An arginine stands beside a patch of hydrophobic side chains on the target, an RsbT co-antagonist protein RsbRD N-terminal domain-containing protein from a Deltaproteobacteria bacterium. A 72-residue helical minibinder was modelled against this site.

Target sequence: MDLKERMLKSKGVILRSWYEHLLSTYPPETARFMKREPNQFANPVGHTIRRGMEAVLEGFLQGSGEDSISAPLDSIIRIRAVQSFTPSQAIAFVLHLKWILRDSLREDIMENRVSTAELETWDSRVDRIALLAFDIYMKCRETIYENRVNEVKNQSFRLLKRANLVVELPDTKIDPDPGNT

Starting binder: MFEEIIIVLLYMLRMGKVDFAIDALYFLIGEAGGNKKRKRKLKRALKKLKKYAENGSENLEDIYDEVLEIYQ

The predicted pose of the binder on its target:
Amino acid sequence: MDLKERMLKSKGVILRSWYEHLLSTYPPETARFMKREPNQFANPVGHTIRRGMEAVLEGFLQGSGEDSISAPLDSIIRIRAVQSFTPSQAIAFVLHLKWILRDSLREDIMENRVSTAELETWDSRVDRIALLAFDIYMKCRETIYENRVNEVKNQSFRLLKRANLVVELPDTKIDPDPGNT
Amino acid sequence: MFEEIIIVLLYMLRMGKVDFAIDALYFLIGEAGGNKKRKRKLKRALKKLKKYAENGSENLEDIYDEVLEIYQ
Repeated sequence: MDLKERMLKSKGVILRSWYEHLLSTYPPETARFMKREPNQFANPVGHTIRRGMEAVLEGFLQGSGEDSISAPLDSIIRIRAVQSFTPSQAIAFVLHLKWILRDSLREDIMENRVSTAELETWDSRVDRIALLAFDIYMKCRETIYENRVNEVKNQSFRLLKRANLVVELPDTKIDPDPGNT
Repeated sequence: MFEEIIIVLLYMLRMGKVDFAIDALYFLIGEAGGNKKRKRKLKRALKKLKKYAENGSENLEDIYDEVLEIYQ
């Protein structure tokens, strides 16, 4: 059985170890709940993260391009960016995949069934995914800050308009949200 | 993604992590899209949470309940 086929058959074990590592970044009570509750309606956060990690791992093992990994990775990273993790805390679990893969391949490495070049290729793929995760994290934070800035601008504009300090232009999109004052 | 971040918001409110709850609300307002009813409810919760952060003139438990209604 070739290496890729063995890894795909072990995907479930790899995913469980990887998910448990991610959970170690949460408070213990939260980690226990996320681990034990797979139902998407009772645990949508844990369900989305686990499914995202499964899709990233599948794409990684298949040798898929970054475009196919980007969407499931985005699902994980946006949640973690909102959960108040720093950039490094939010994305470090991606780098840990290198160790999980080596642990899964321990016997194959010891018996020279995995070349140094194959390991370096996988390390390089993990590094690129981590850089992609960093870009996703930063874009999520930028979007949050843009929304905050726009709300401050809209509030300031409404306050200045009530105080008669600005001229309202009929076709100007100063406040793009017509449903809320 | 909306449901996931609502749960994150509820957690932040329960823990008293007001600054992070504000961030989650800004995220959710962006994710509400054209759903004007949902966006209005989120902006109301944001306004109340900002008042709480500035001078304590709101109730975190009431804000929590309002957000829970959006989820349910």

The binder's first helix lay along target Pro44, Val45 and Ile79. Its second reached target Val82 and Ile144 and paired Glu31 with that arginine, Arg78. All structures and effects described here are predictions, with no experimental test behind them. Each mutant was made from, and compared with, the best design so far, called the template.

## Mutant 1

I7D was predicted to bind far more tightly and became the template. In helix 1, Asp7 lay against target Pro44 and Val45, just as Ile7 had. The contacts therefore did not explain the advantage of a small acidic side chain.

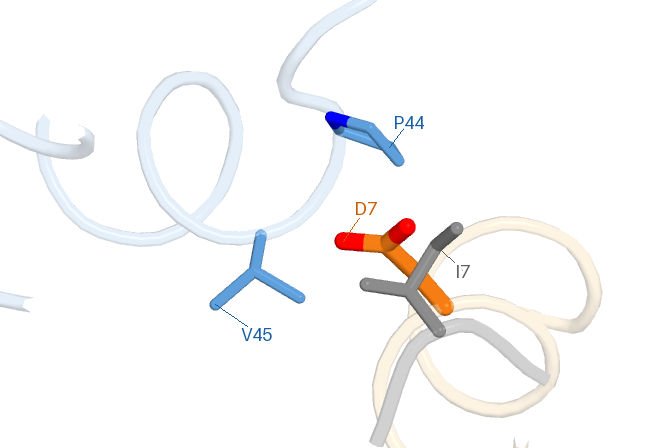
I7D beside target Pro44 and Val45, with the old side chain gray, the new one orange and target residues blue. Each close-up shows one of several predicted models, with close polar atoms joined by dashes; only those that persist from model to model count as bonds in the text.

## Mutant 2

E4R+D23I+K39F was computed to be highly unfavorable, and the binder could not be placed reliably. Glu4 had hydrogen-bonded to target Thr48, and Asp23 had formed salt bridges with target Arg141 and Arg148; Lys39 had no lasting partner. Reversing the charge at position 4 may have been costly near an arginine-rich surface.

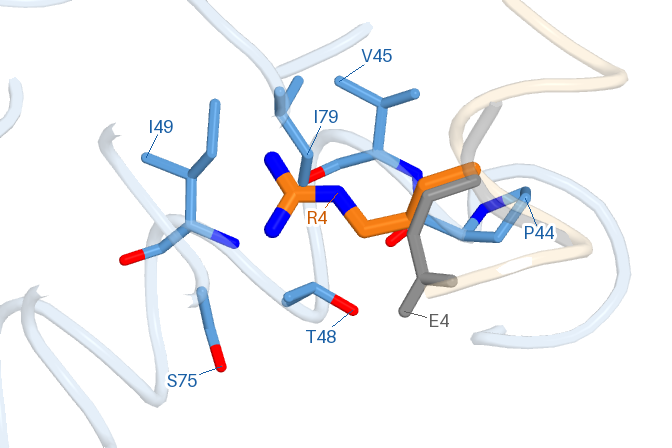
E4R, overlaid on the template's pose, with target Pro44, Val45, Thr48 and Ile79.

## Mutant 3

M12F+D23F+F27L+K47R was predicted to boost binding, and all four substitutions were carried forward. The binder shifted. Phe12 kept methionine's contact with target Gln83 and added Val45 and Val82. In helix 2, Phe23 traded the aspartate's salt bridges for packing against target Val82, Ser84 and Ile144. The smaller Leu27 retained target Val82, Cys140 and Ile144, exchanging Arg78 for Thr143, while binder position 47 stayed off the interface. Fuller burial of target Val82 was a plausible cause, though no substitution was isolated.

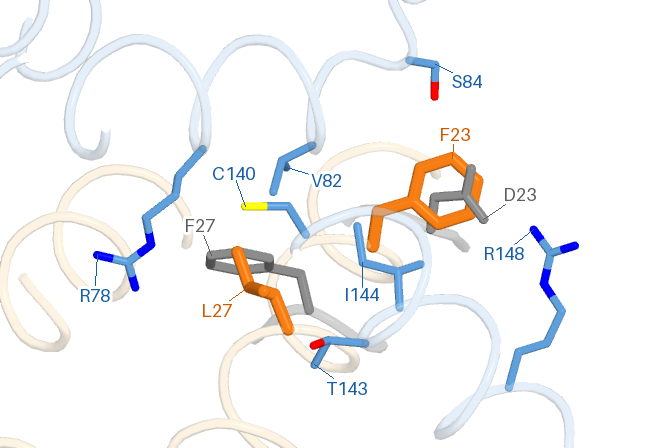
F27L and D23F among target Arg78, Val82, Ser84, Cys140, Thr143, Ile144 and Arg148.

## Mutant 4

With M1S, predicted binding was weaker. Ser1 preserved the backbone hydrogen bond to target Arg78 but lacked methionine's packing against Asp74 and Arg78, presumably because it was too short.

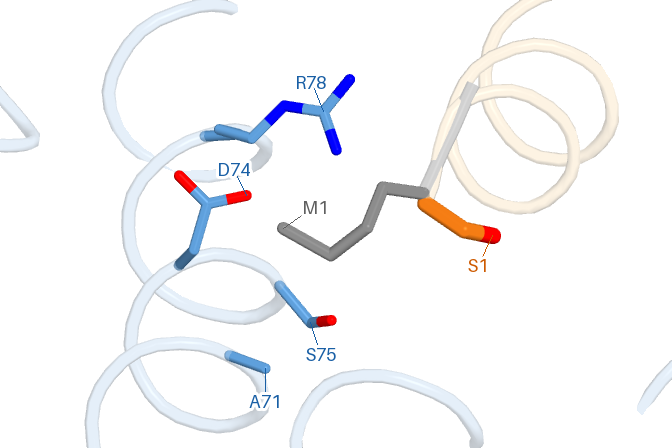
M1S near target Ala71, Asp74, Ser75 and Arg78.

## Mutant 5

E4A+I5K+K50A was expected to hurt severely, and no dependable complex emerged. The alanines removed the groups behind Glu4's hydrogen bond to target Ser75 and Lys50's salt bridge from helix 3 to target Glu151. Ile5 had rested on target Arg78, where a lysine might be repelled.

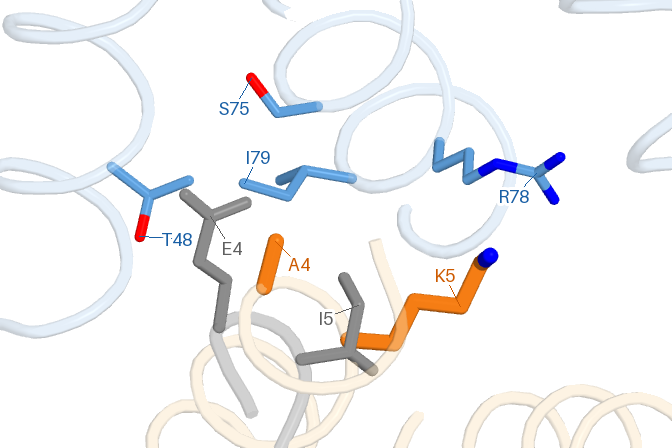
I5K and E4A with target Thr48, Ser75, Arg78 and Ile79.

## Mutant 6

E4N+Y11S+I29T+R40E was predicted to bind more weakly. Asn4 let go of target Thr48 and Ser75. Where Tyr11 had covered target Phe33, Pro44 and Val45, Ser11 reached only the proline. Thr29 merely grazed isoleucine's former partner, target Asn147, and position 40 remained unengaged. Met1 also lost its hydrogen bond to target Arg78, suggesting a general loosening along helix 1.

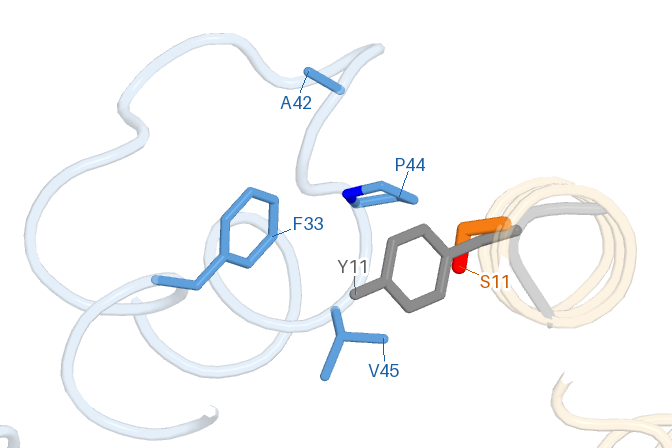
Y11S facing target Phe33, Ala42, Pro44 and Val45.

## Mutant 7

M1E+I5Y+F23Y+R44H left predicted binding about unchanged, so the template stood. Glu1 gave up methionine's contacts, whereas Tyr5 added packing on target Ile79 and a hydrogen bond to the Arg78 backbone. Tyr23 lost target Ser84 but hydrogen-bonded to Arg148, and binder position 44 stayed clear of the target. Binder Glu4 swapped its bond to target Ser75 for a salt bridge with Arg51. These gains and losses may have cancelled.

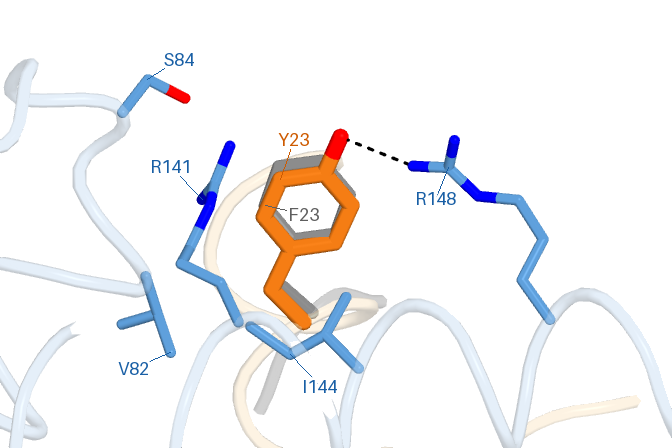
F23Y with target Val82, Ser84, Arg141, Ile144 and Arg148.

## Mutant 8

M1W+E4Q+L27I+K50R was predicted to diminish binding sharply. Trp1 lay on target Ala71 instead of Asp74 and Arg78. Gln4 kept the bond to target Ser75 but lost Thr48, and Arg50 preserved the bridge to target Glu151. Ile27, branched nearer the backbone than leucine, no longer met target Val82, and Phe23 left target Ser84. The penalty may have come from this scattered loss of packing.

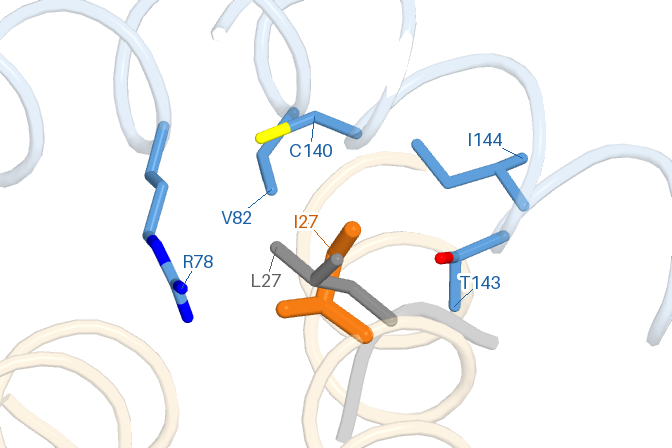
L27I amid target Arg78, Val82, Cys140, Thr143 and Ile144.

## Mutant 9

M1S+V8A+F20D was computed to be favorable and became the template. Ser1 again kept only the backbone bond to target Arg78. Val8 had touched target Pro44, Val45 and Ile79, while Ala8 just brushed Val45. Asp20 lay on target Gln83 as phenylalanine had. Elsewhere, Ile5 gained target Ile79, Asp7 regained target Pro44, and Arg14 hydrogen-bonded to the backbone of target Ala42. Since M1S alone had been unfavorable, the benefit probably involved V8A, F20D or both; a smaller residue 8 may have let helix 1 settle closer.

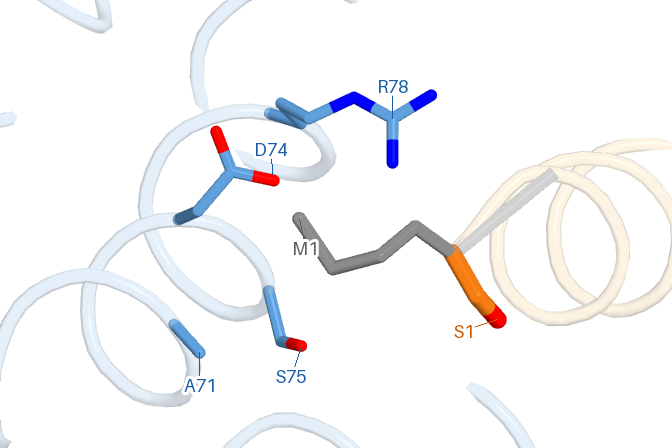
M1S alongside target Ala71, Asp74, Ser75 and Arg78.

## Mutant 10

A24P made predicted binding much weaker. Pro24 touched target Val82 as alanine had, but the binder's Phe12, Arg14 and Asp20 parted from target Val82, Ala42 and Gln83, respectively. Proline lacks the amide hydrogen used in helical bonding, so it probably distorted helix 2.

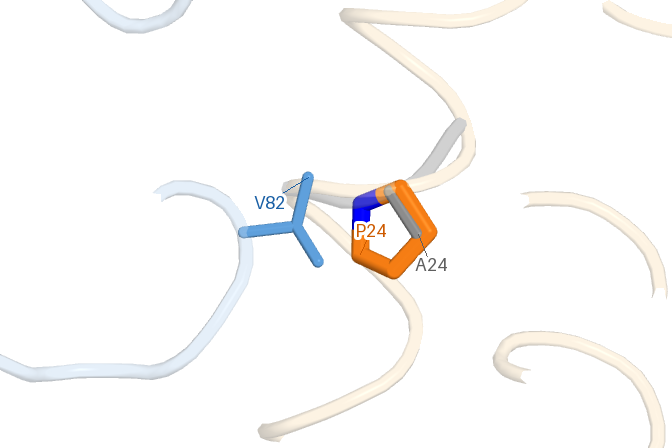
A24P next to target Val82.

## Mutant 11

I5Q+F12N+R14S was computed to be strongly unfavorable, leaving the binder's position uncertain. Ile5 had lain on target Arg78 and Ile79, and Phe12 on target Val45, Val82 and Gln83. Polar amides likely suited this largely nonpolar patch poorly, and serine was probably too short to reproduce Arg14's bond to target Ala42.

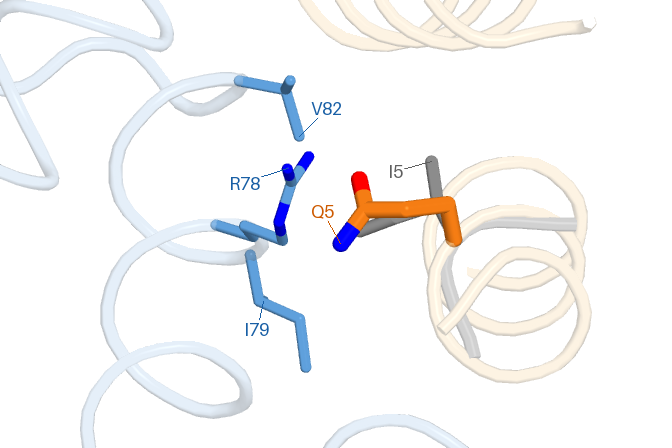
I5Q with target Arg78, Ile79 and Val82.

## Mutant 12

E3M+L25F+R44K was expected to be roughly neutral and was not kept. None of these binder positions, one in each helix, engaged the target steadily before or after. Asp7 slipped off target Pro44 without evident cost.

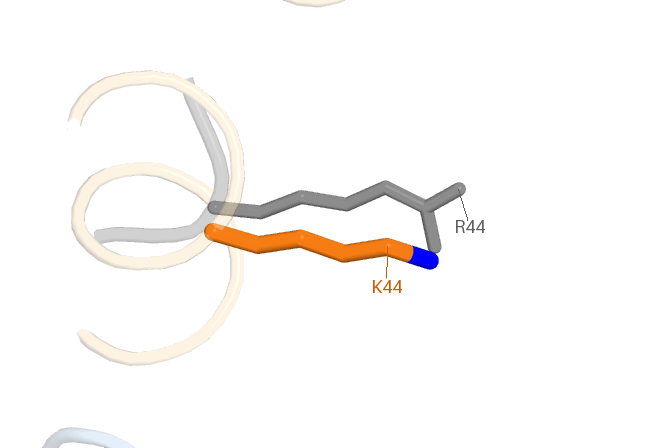
R44K on the binder, with no target residue near enough to draw.

## Mutant 13

For D7E+D20N+I29L+E31Q, predicted binding was far weaker, with no trustworthy arrangement of the chains. Asp7 had touched target Pro44 and Asp20 target Gln83, while Ile29 had skimmed target Asn147. Although the substitutions looked conservative, two removed negative charges, including the one Glu31 paired with target Arg78. That salt bridge was a reasonable suspect but was never probed alone.

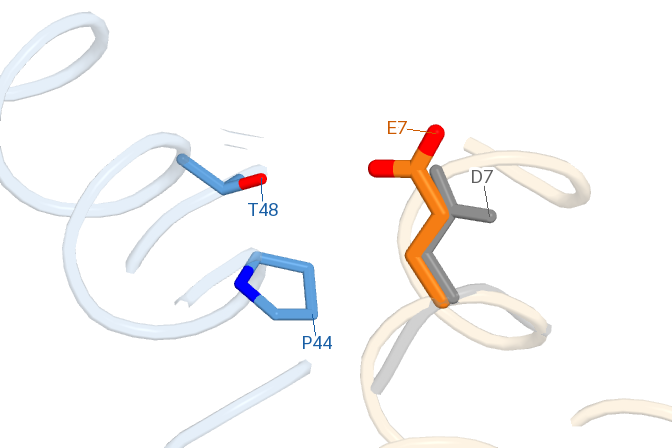
D7E, superposed on the template's pose, near target Pro44 and Thr48.

## Mutant 14

D20I+A24W+K50N was expected to hurt greatly, and its binding mode was unresolved. Ala24 had sat directly against target Val82, probably leaving no room for tryptophan. The mutant also replaced the aspartate beside target Gln83 and removed the charge that paired with target Glu151.

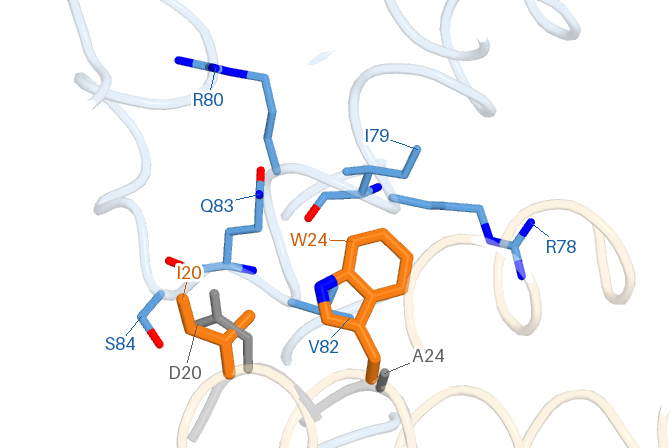
D20I and A24W, placed on the template's pose, with target Arg78, Val82, Gln83 and Ser84.

## Mutant 15

S1A+F12A+R14K+A24P was predicted to bind far more weakly. Ala1 kept the backbone bond to target Arg78, but Ala12 lost all of phenylalanine's contacts, and Lys14 scarcely reached arginine's partner, target Ala42. Pro24 stayed on target Val82, while binder Glu4 moved near the like-charged target Asp74. Because A24P had been very unfavorable alone, the cost of the other substitutions was unclear.

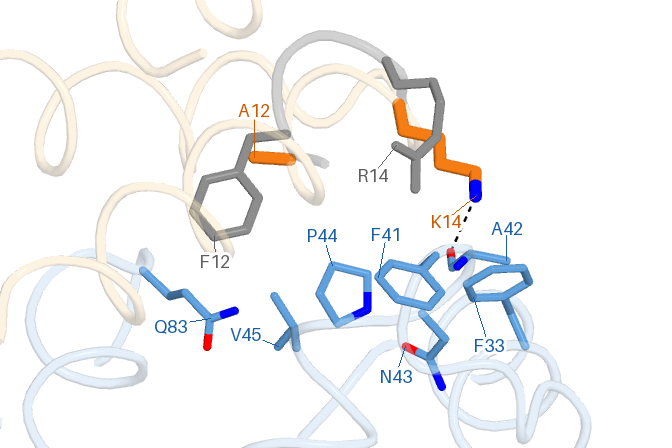
F12A and R14K with target Phe33, Ala42, Pro44, Val45 and Gln83.

## Final design

Mutant 9 was the best overall, with predicted binding far stronger than at the start and a confidently modelled interface. It carried M1S+I7D+V8A+M12F+F20D+D23F+F27L+K47R.

Final binder: SFEEIIDALLYFLRMGKVDDAIFALYLLIGEAGGNKKRKRKLKRALRKLKKYAENGSENLEDIYDEVLEIYQ

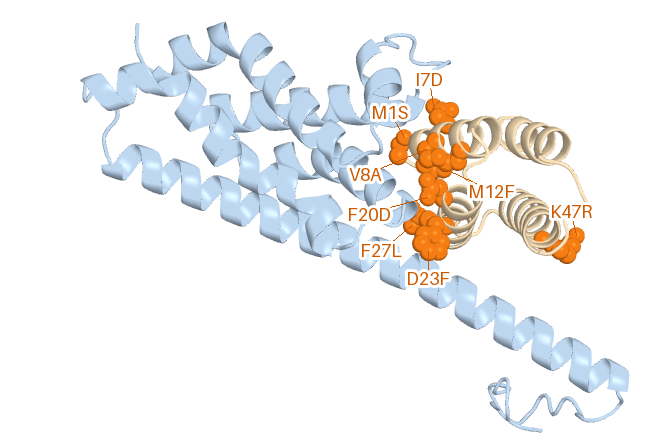
The final complex, with the target pale blue, the binder pale orange and side chains that differ from the start as orange spheres.

## What the predictions favored

The predictions favored hydrophobic side chains around target Val82: aromatic rings at binder positions 12 and 23, a small alanine at 24 and leucine at 27. On the flanks, Ile5 covered target Arg78 and Ile79, Tyr11 covered target Phe33, Pro44 and Val45, and Tyr26, never varied, lay along the target helix from Ile144 to Glu151.

Among polar residues, aspartate at binder position 7 gave the only gain traced to a single substitution. The preferred design also linked Glu4, Arg14, Glu31 and Lys50 to target Ser75, Ala42, Arg78 and Glu151, respectively. Binder Ala8 and Asp20 were favored only as part of a combination.

The clearest thing to avoid was proline at binder position 24. More tentatively, the combined mutants argued against bulk at 24, small or amide side chains replacing the rings at 11 and 12, lysine or glutamine at 5, and loss of charge at 4, 31 or 50.